Nanobody variants against L-dopachrome isomerase

The target is L-dopachrome isomerase: MPFINSTVTVKLDKEKESTLKVELGKIIELLPGKSEDWLMVGFKDNYPLYFKGEKKDKAAFIEVKIFGSADKASKNKLVSAISSLMENELSIPKDCIYITVDEVSNWAWNGSLF

The starting nanobody is: QVQLQESGGGLVQAGGSLRLSCAASGFTSDKNSGGWYRQAPGKEREFVAWIPYSGGTNYADSVKGRFTISRDNAKNTVYLQMNSLKPEDTAVYYCARVDFSTPIEYFYWGQGTQVTVSS

Here is the predicted structure of the unmutated complex.
């Protein structure tokens, strides 16, 4: 079970959201045992982000949560792919993109923990 | 009941090749993925390669360009072609498979097959 939430300073129209959703679905499968079939993707656009006290014109904060764990090399490939996607599609420089990858042991679905 | 049968390990000289196989049965869905991990004596189990059911392959940097993972869906079998083998590749190789028929991600593990690369 994975979740990817993208908080971005720029506006996302419907076409751009669809493109990002499709590409994030491919990217999550870089993690062994993860599948787009169980992926949830969320977006927060036009979101005010401040770094070092300054409002950023182009920045992103991406939260990746996965049930269980994955090896560091696969997680590194995932974050690299997300960074490239955001730069290529949204023109957000990679040094303005922060990503967290949380390995979550308590994940619930259909009213119960895994 | 999921069962994994690994084969193809053995002793090989450096520069040689081996092909590992992992045949699976008992999955309730054909939407599964698989891969290989290895464990050398005194070391932790490490990732080697992964093939998702719908996507591109992923490799550890130490084996990229030398190892190729593939799948035969008709035989429900995942393969690891290992070329240009080095003594550092000596380890027990474990097949791992995941079935996506439900949202919970259960890893199924093989018993392991020994690969020994002599210099």
């Amino acid at each position: 079970m994975p979740f990817i939430n993208s908080t971005v300073t720029v506006k996302l129209d419907k076409e751009k959201e669809s493109t990002l959703k499709v590409e994030l679905g491919k990217i999550i499968e870089l993690l062994p045992g993860k599948s787009e079939d169980w992926l949830m993707v969320g977006f927060k656009d036009n979101y005010p982000l401040y770094f070092k006290g300054e409002k950023k014109d182009k920045a992103a904060f991406i939260e990746v949560k996965i049930f269980g764990s994955a090896d560091k090399a696969s997680k590194n490939k995932l974050v690299s792919a997300i960074s490239s996607l955001m730069e290529n599609e949204l023109s957000i420089p990679k040094d303005c993109i922060y990503i967290t990858v949380d390995e979550v042991s308590n994940w619930a679905w259909n009213g119960s923990l895994f | 009941q999921v069962q994994l049968q690994e084969s193809g390990g053995g002793l090989v000289q450096a520069g040689g090749s081996l092909r590992l196989s992992c045949a699976a049965s008992g999955f309730t869905s054909d939407k599964n993925s698989g891969g290989w991990y290895r464990q050398a004596p005194g070391k932790e189990r490490e990732f080697v390669a992964w093939i998702p059911y719908s996507g591109g392959t992923n490799y550890a940097d130490s084996v990229k360009g030398r190892f190729t993972i593939s799948r035969d869906n008709a035989k429900n079998t995942v393969y690891l072609q290992m070329n240009s083998l080095k003594p550092e590749d000596t380890a027990v190789y474990y097949c791992a498979r995941v079935d996506f028929s439900t949202p919970i991600e259960y890893f199924y593990w093989g018993q392991g097959t020994q690969v020994t690369v002599s210099s």

All structures and changes in binding described here are computational predictions, and none has been checked by measurement.

What happens with Trp50Tyr? Trp50, numbering sequentially along the chain, lies in the binder's CDR2 loop and rests against the target's Pro32. The predicted effect is strongly negative, so the starting design remains the parent, the best design so far and the basis for the next step. The variant cannot be placed reliably on the target, and we can only infer that the smaller ring covers the proline less well.

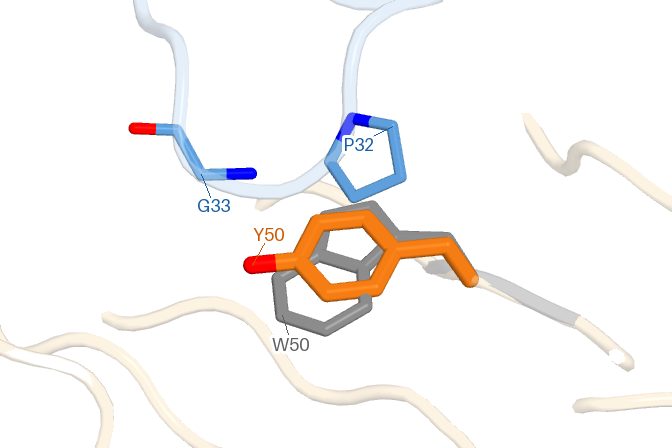
Trp50Tyr is laid onto the parent's pose, with the old side chain gray, the new one orange and target Pro32 and Gly33 blue. In every panel, a dashed line is a polar contact in that particular model; a bond that most other predictions lack is treated as absent in the text.

The binder's Asn58, also in CDR2, hydrogen bonds to the target's Ser74, Lys77 and Leu30 backbone. What does a negative charge do here, as in Asn58Glu? Predicted binding is essentially unchanged, and the parent stays. Glutamate forms a salt bridge with Lys77, but the earlier hydrogen bonds go, as does a contact between binder Pro52 and target Glu29. Gain and loss probably cancel.

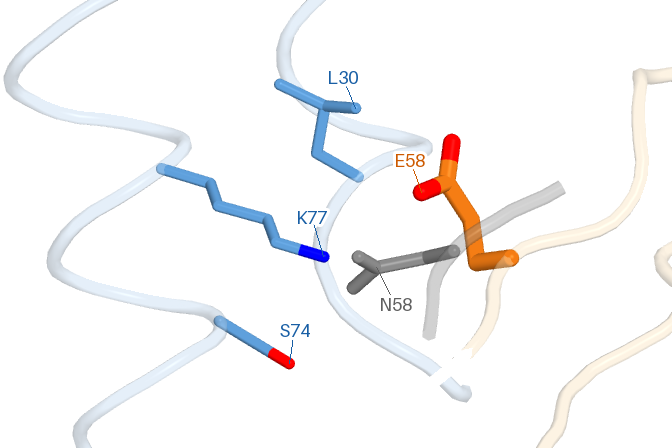
Asn58Glu is shown with target Leu30, Ser74 and Lys77.

How does Trp50Gln fare, with a flexible polar side chain replacing the ring on target Pro32? It is predicted to weaken binding and is set aside. No dependable pose emerges, but an amide plausibly offers proline a poorer surface than a broad aromatic face does.

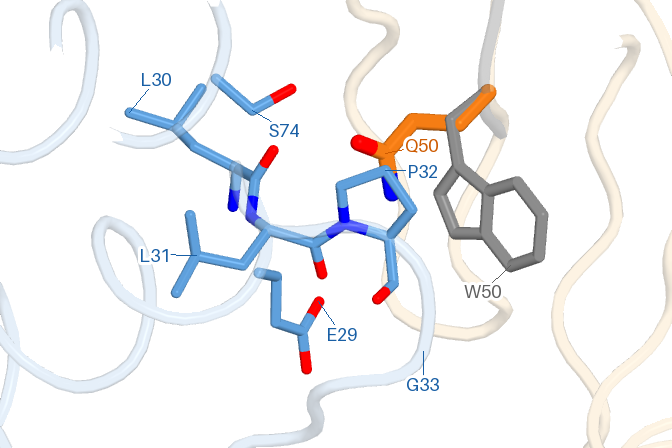
Trp50Gln is overlaid on the parent's pose near target Glu29, Leu30, Leu31, Pro32, Gly33 and Ser74.

In the binder's CDR3 loop, Pro103 nestles among the target's Met1, Trp38, Trp109 and Phe114. What should we expect from Pro103Ala? Predicted binding is greatly reduced, and the variant's position is uncertain. Alanine has less nonpolar surface and lacks the ring that restrains proline's backbone, so both packing and loop shape may suffer.

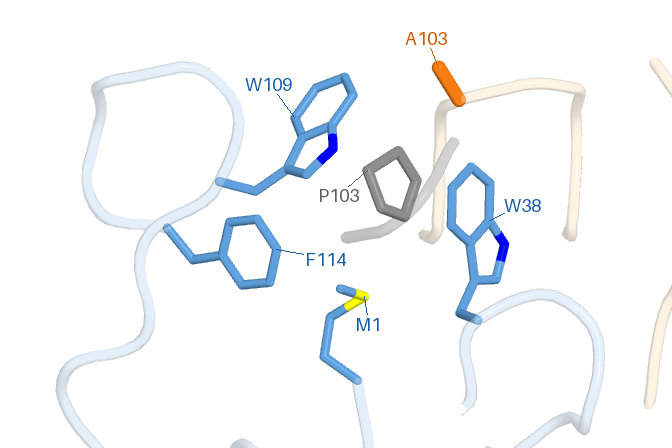
Pro103Ala appears on the parent's pose among target Met1, Trp38, Trp109 and Phe114.

What about Tyr59Leu, at a CDR2 residue whose backbone hydrogen bonds to target Lys77? The predicted effect is about neutral, and the parent keeps tyrosine. Leucine makes the same bond, which suggests that this main-chain contact depends little on the side chain.

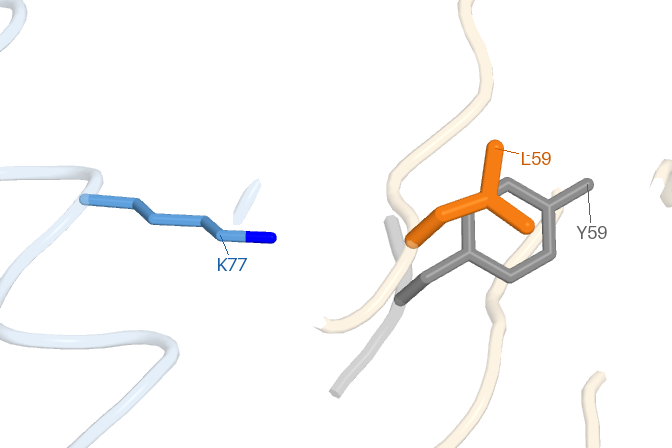
Tyr59Leu is shown beside target Lys77.

Suppose Pro103Gly removes the side chain that sits against target Met1, Trp38, Trp109 and Phe114. What follows? The mutation is predicted to weaken binding severely, and no trustworthy pose is found. Glycine presumably leaves this hydrophobic patch unfilled and loosens the loop, in line with the alanine result.

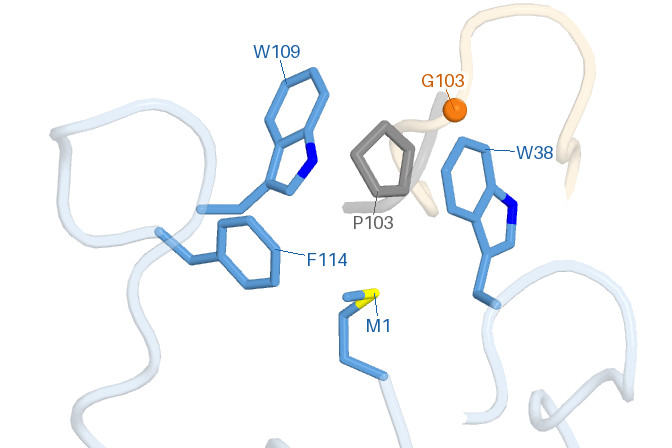
Pro103Gly is laid onto the parent's pose with target Met1, Trp38, Trp109 and Phe114.

Another binder proline, Pro52 in CDR2, leans on the target's Glu29. What does Pro52Arg do? The predicted effect is positive, and this variant becomes the parent. Arginine still lies against Glu29, and adds a salt bridge to its carboxylate and a hydrogen bond to its backbone. Supplying a partner for that negative charge is the likely benefit.

The surroundings adjust too. Binder Ser54 loses its hydrogen bond to Glu29, and binder Asn58 gives up target Ser74 and Lys77 while gaining the Glu29 backbone. The binder's Asp61 now pairs with Lys77, and its Glu105 touches target Trp38.

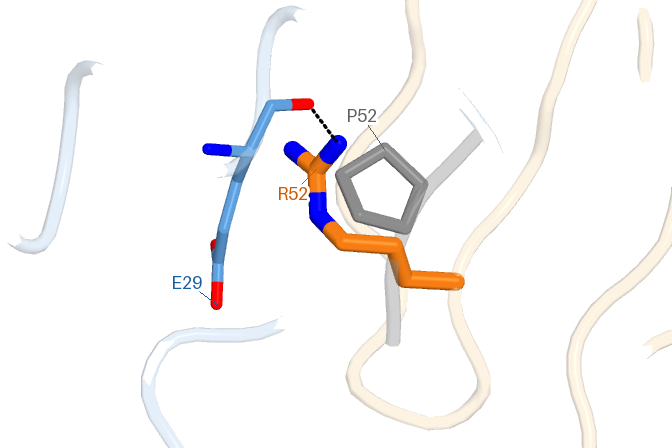
Pro52Arg is shown with target Glu29.

Thr102 in the binder's CDR3 uses its backbone to hydrogen bond with target Trp38. What comes of Thr102Gly in this parent? Predicted binding is sharply reduced, with no reliable placement, and threonine stays. A backbone bond alone does not explain this, though glycine's flexibility might unsettle the loop in this sequence.

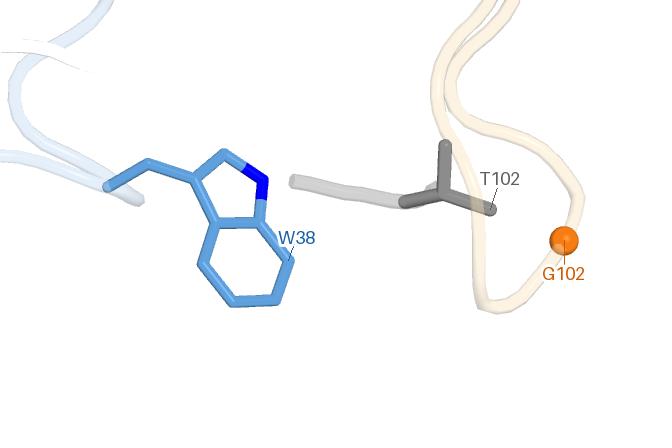
Thr102Gly is overlaid on the parent's pose beside target Trp38.

And if the residue bonding to target Trp38 gets a longer side chain, through Thr102Met? The predicted effect is again strongly negative. The complex is too uncertain to read contacts from, but a long nonpolar chain may be hard to accommodate in this part of the loop.

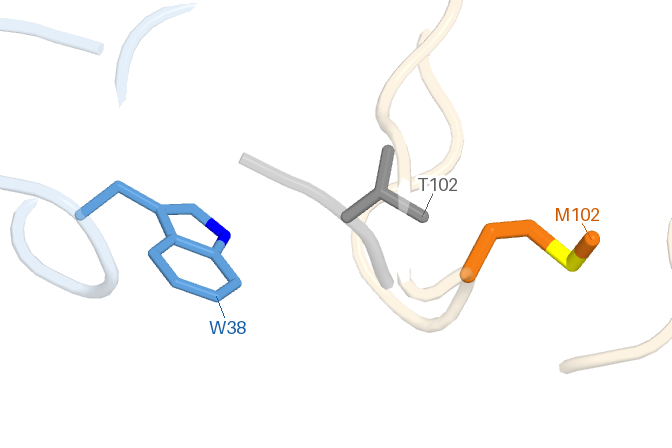
Thr102Met appears on the parent's pose with target Trp38.

Further along CDR3, Phe107 lies against the target's Gly33. How does Phe107Leu compare? It is predicted to weaken binding greatly. Leucine makes no consistent contact with the target, and a new hydrogen bond from binder Glu105 to the backbone of target Ser35 does not compensate. Glycine leaves the target's backbone exposed, and a flat ring probably covers it better than a shorter, branched side chain.

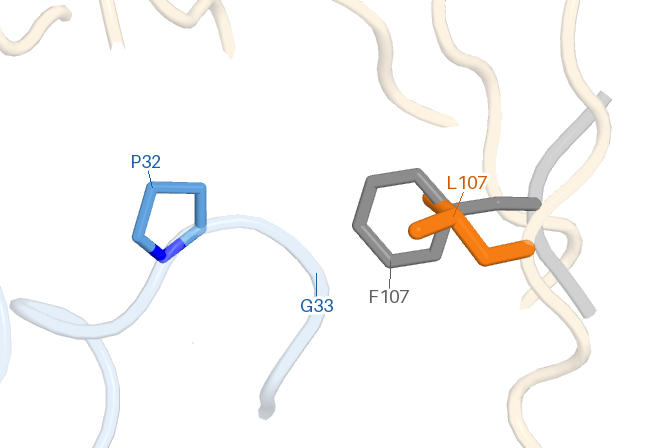
Phe107Leu is shown near target Pro32 and Gly33.

What happens with Arg52Asn, where the binder's arginine holds target Glu29 through packing, a salt bridge and a hydrogen bond? Predicted binding is much reduced, and the variant has no well-defined pose. Asparagine can donate hydrogen bonds, but it lacks arginine's charge and reach, which are likely what suit this site.

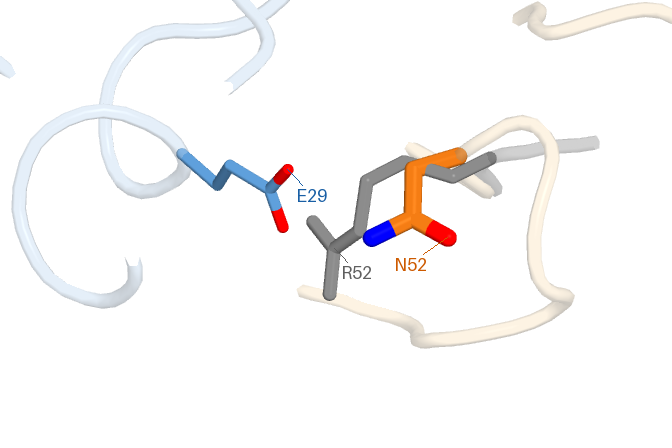
Arg52Asn is laid onto the parent's pose beside target Glu29.

Isoleucine branches close to the backbone, as threonine does. What, then, of Thr102Ile, at the binder's main-chain link to target Trp38? The predicted effect is negative and large, with no credible bound arrangement. Branching is apparently not enough, and either the added bulk or the missing hydroxyl could be responsible.

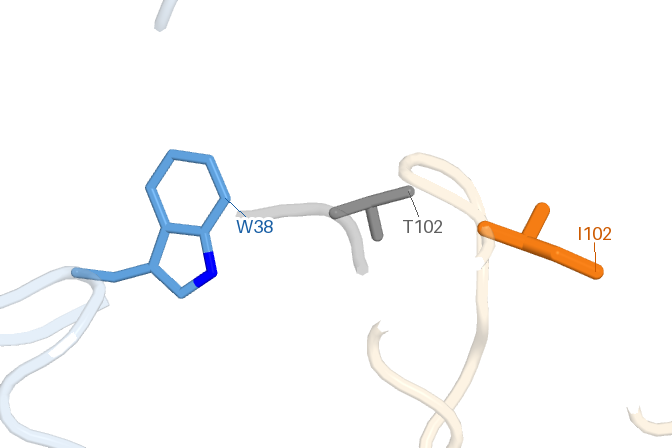
Thr102Ile is overlaid on the parent's pose near target Trp38.

Tyr53 in the binder's CDR2 hydrogen bonds to target Asp37. Where does Tyr53His leave us? Predicted binding is about the same, so the parent is retained. Histidine has no lasting contact with the target, while binder Glu105 gains a hydrogen bond to the backbone of target Ser35. The bond to Asp37 may be worth little, or the new one may offset it.

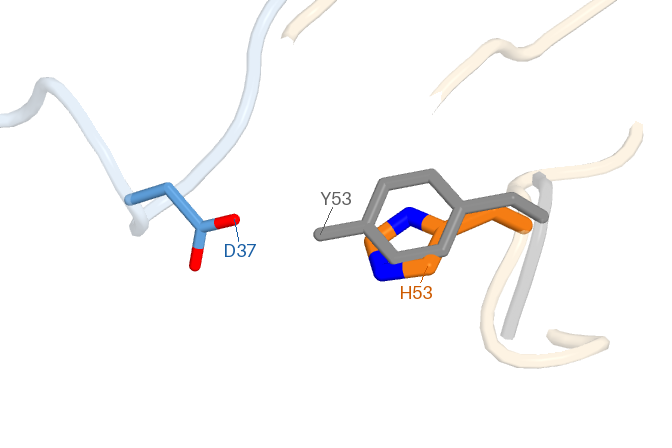
Tyr53His is shown with target Asp37.

In the current parent, Trp50 covers both Pro32 and Gly33 of the target. What does the imidazole ring of Trp50His do there? It is predicted to weaken binding substantially and yields no dependable pose. Together with tyrosine and glutamine, this suggests that the site needs the large nonpolar face of tryptophan.

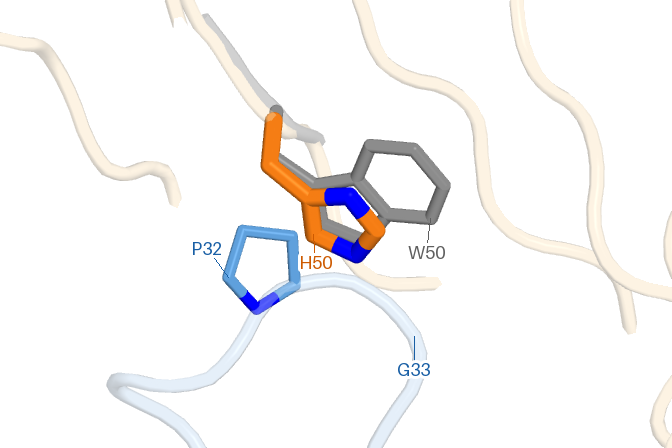
Trp50His appears on the parent's pose with target Pro32 and Gly33.

The binder's Phe100, in CDR3, lies along target Gly33, Lys34 and Ser35, and its backbone hydrogen bonds to target Trp38. What does adding a hydroxyl with Phe100Tyr change? Predicted binding is improved, and the mutation joins Pro52Arg in a new parent. Tyrosine keeps the contacts with Gly33, Ser35 and Trp38, loses the one with Lys34, and hydrogen bonds to the Gly33 backbone. The gain probably comes from satisfying an exposed backbone group while keeping an aromatic ring against the loop.

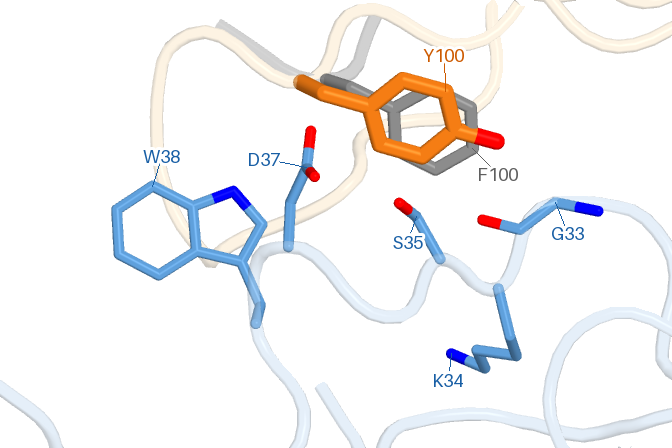
Phe100Tyr is shown with target Gly33, Lys34, Ser35, Asp37 and Trp38.

Thr102 still makes its backbone hydrogen bond to target Trp38. What does Thr102Gly do when made from this parent? The predicted effect is positive, and the mutation is carried forward. Gly102 keeps the bond to Trp38. The binder's framework residue Tyr37 now touches and hydrogen bonds to target Asp71, and its Tyr53 gains a hydrogen bond to target Ser35. Meanwhile binder Tyr100 lets go of Ser35 and Trp38, and binder Glu105 also leaves Trp38.

The same mutation sharply reduced predicted binding earlier, and the two parents differ only at position 100. Perhaps the tyrosine anchors the loop enough for glycine's freedom to allow a better fit. A result obtained in one sequence need not hold once a nearby residue changes.

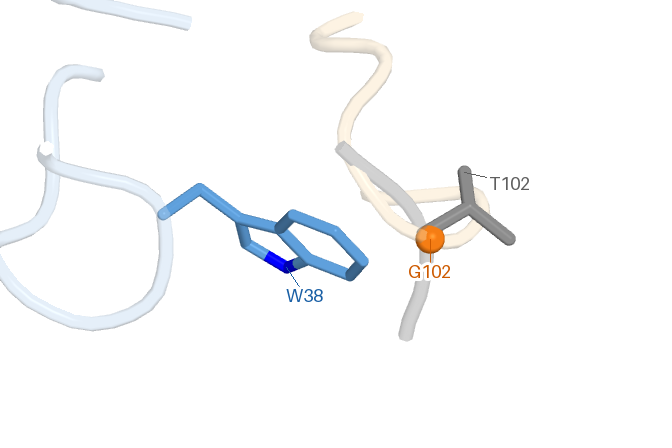
Thr102Gly is shown beside target Trp38.

What if Pro103Tyr puts an aromatic ring where the binder's proline meets target Met1, Trp38, Trp109 and Phe114? Predicted binding is greatly reduced, and the variant cannot be positioned with confidence. Tyrosine may be too large for the space and, like alanine and glycine, it lacks proline's backbone restraint.

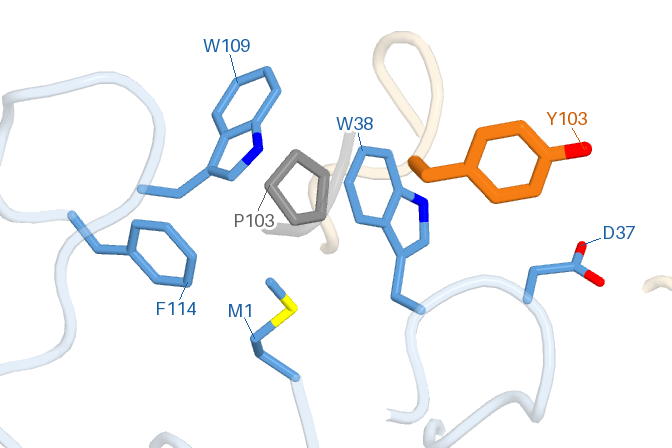
Pro103Tyr is laid onto the parent's pose among target Met1, Asp37, Trp38, Trp109 and Phe114.

The binder's Tyr53 now rests on target Ser35 and hydrogen bonds to both it and Asp37. What is the effect of Tyr53Ser? Predicted binding is roughly unchanged, and the parent stays. Serine makes no stable contact with the target, so, as histidine also suggested, the tyrosine's interactions seem to contribute little. Polar contacts often just replace bonds that water would otherwise make.

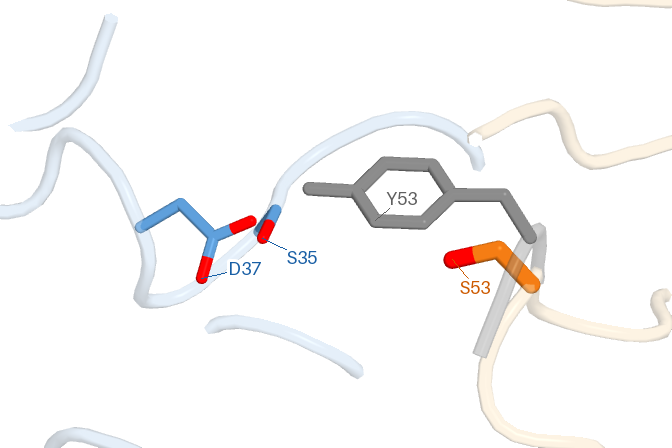
Tyr53Ser is shown with target Ser35 and Asp37.

The best design overall is Pro52Arg+Phe100Tyr+Thr102Gly: QVQLQESGGGLVQAGGSLRLSCAASGFTSDKNSGGWYRQAPGKEREFVAWIRYSGGTNYADSVKGRFTISRDNAKNTVYLQMNSLKPEDTAVYYCARVDYSGPIEYFYWGQGTQVTVSS

Its predicted binding is much improved over the start, and its interface is modelled with moderate confidence.

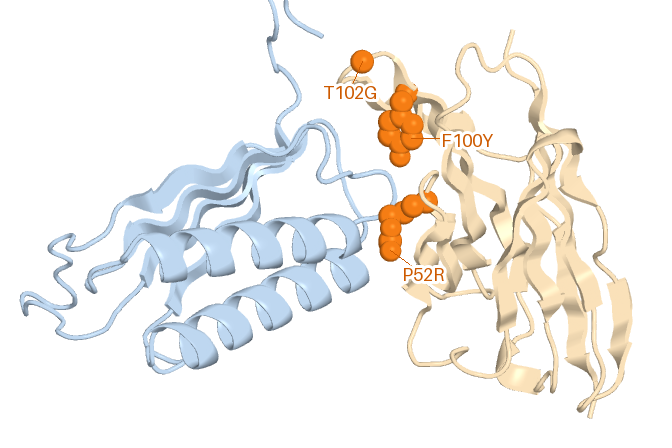
The whole final complex is shown with the target pale blue, the binder pale orange and the side chains that differ from the start as orange spheres.

So what does this target want from a binder? The predictions favor tryptophan at binder position 50, spread over target Pro32 and Gly33, and proline at 103, set among target Met1, Trp38, Trp109 and Phe114. They favor a long, positively charged arginine at 52 to meet target Glu29, and a tyrosine at 100 that both covers Gly33 and bonds to its backbone. At 102, which links to Trp38 through its backbone, glycine is preferred alongside Tyr100, but threonine alongside Phe100. Phenylalanine is favored over leucine at 107, although it has no steady target contact in the final model and may serve partly to support the loop.

The predictions argue against smaller or more polar residues at binder position 50, asparagine in place of Arg52, bulky nonpolar residues at 102, and giving up the proline at 103. Positions 53, 58 and 59 tolerate the mutations tried without benefiting from them, so a contact seen in a model is not always one that predicted binding depends on.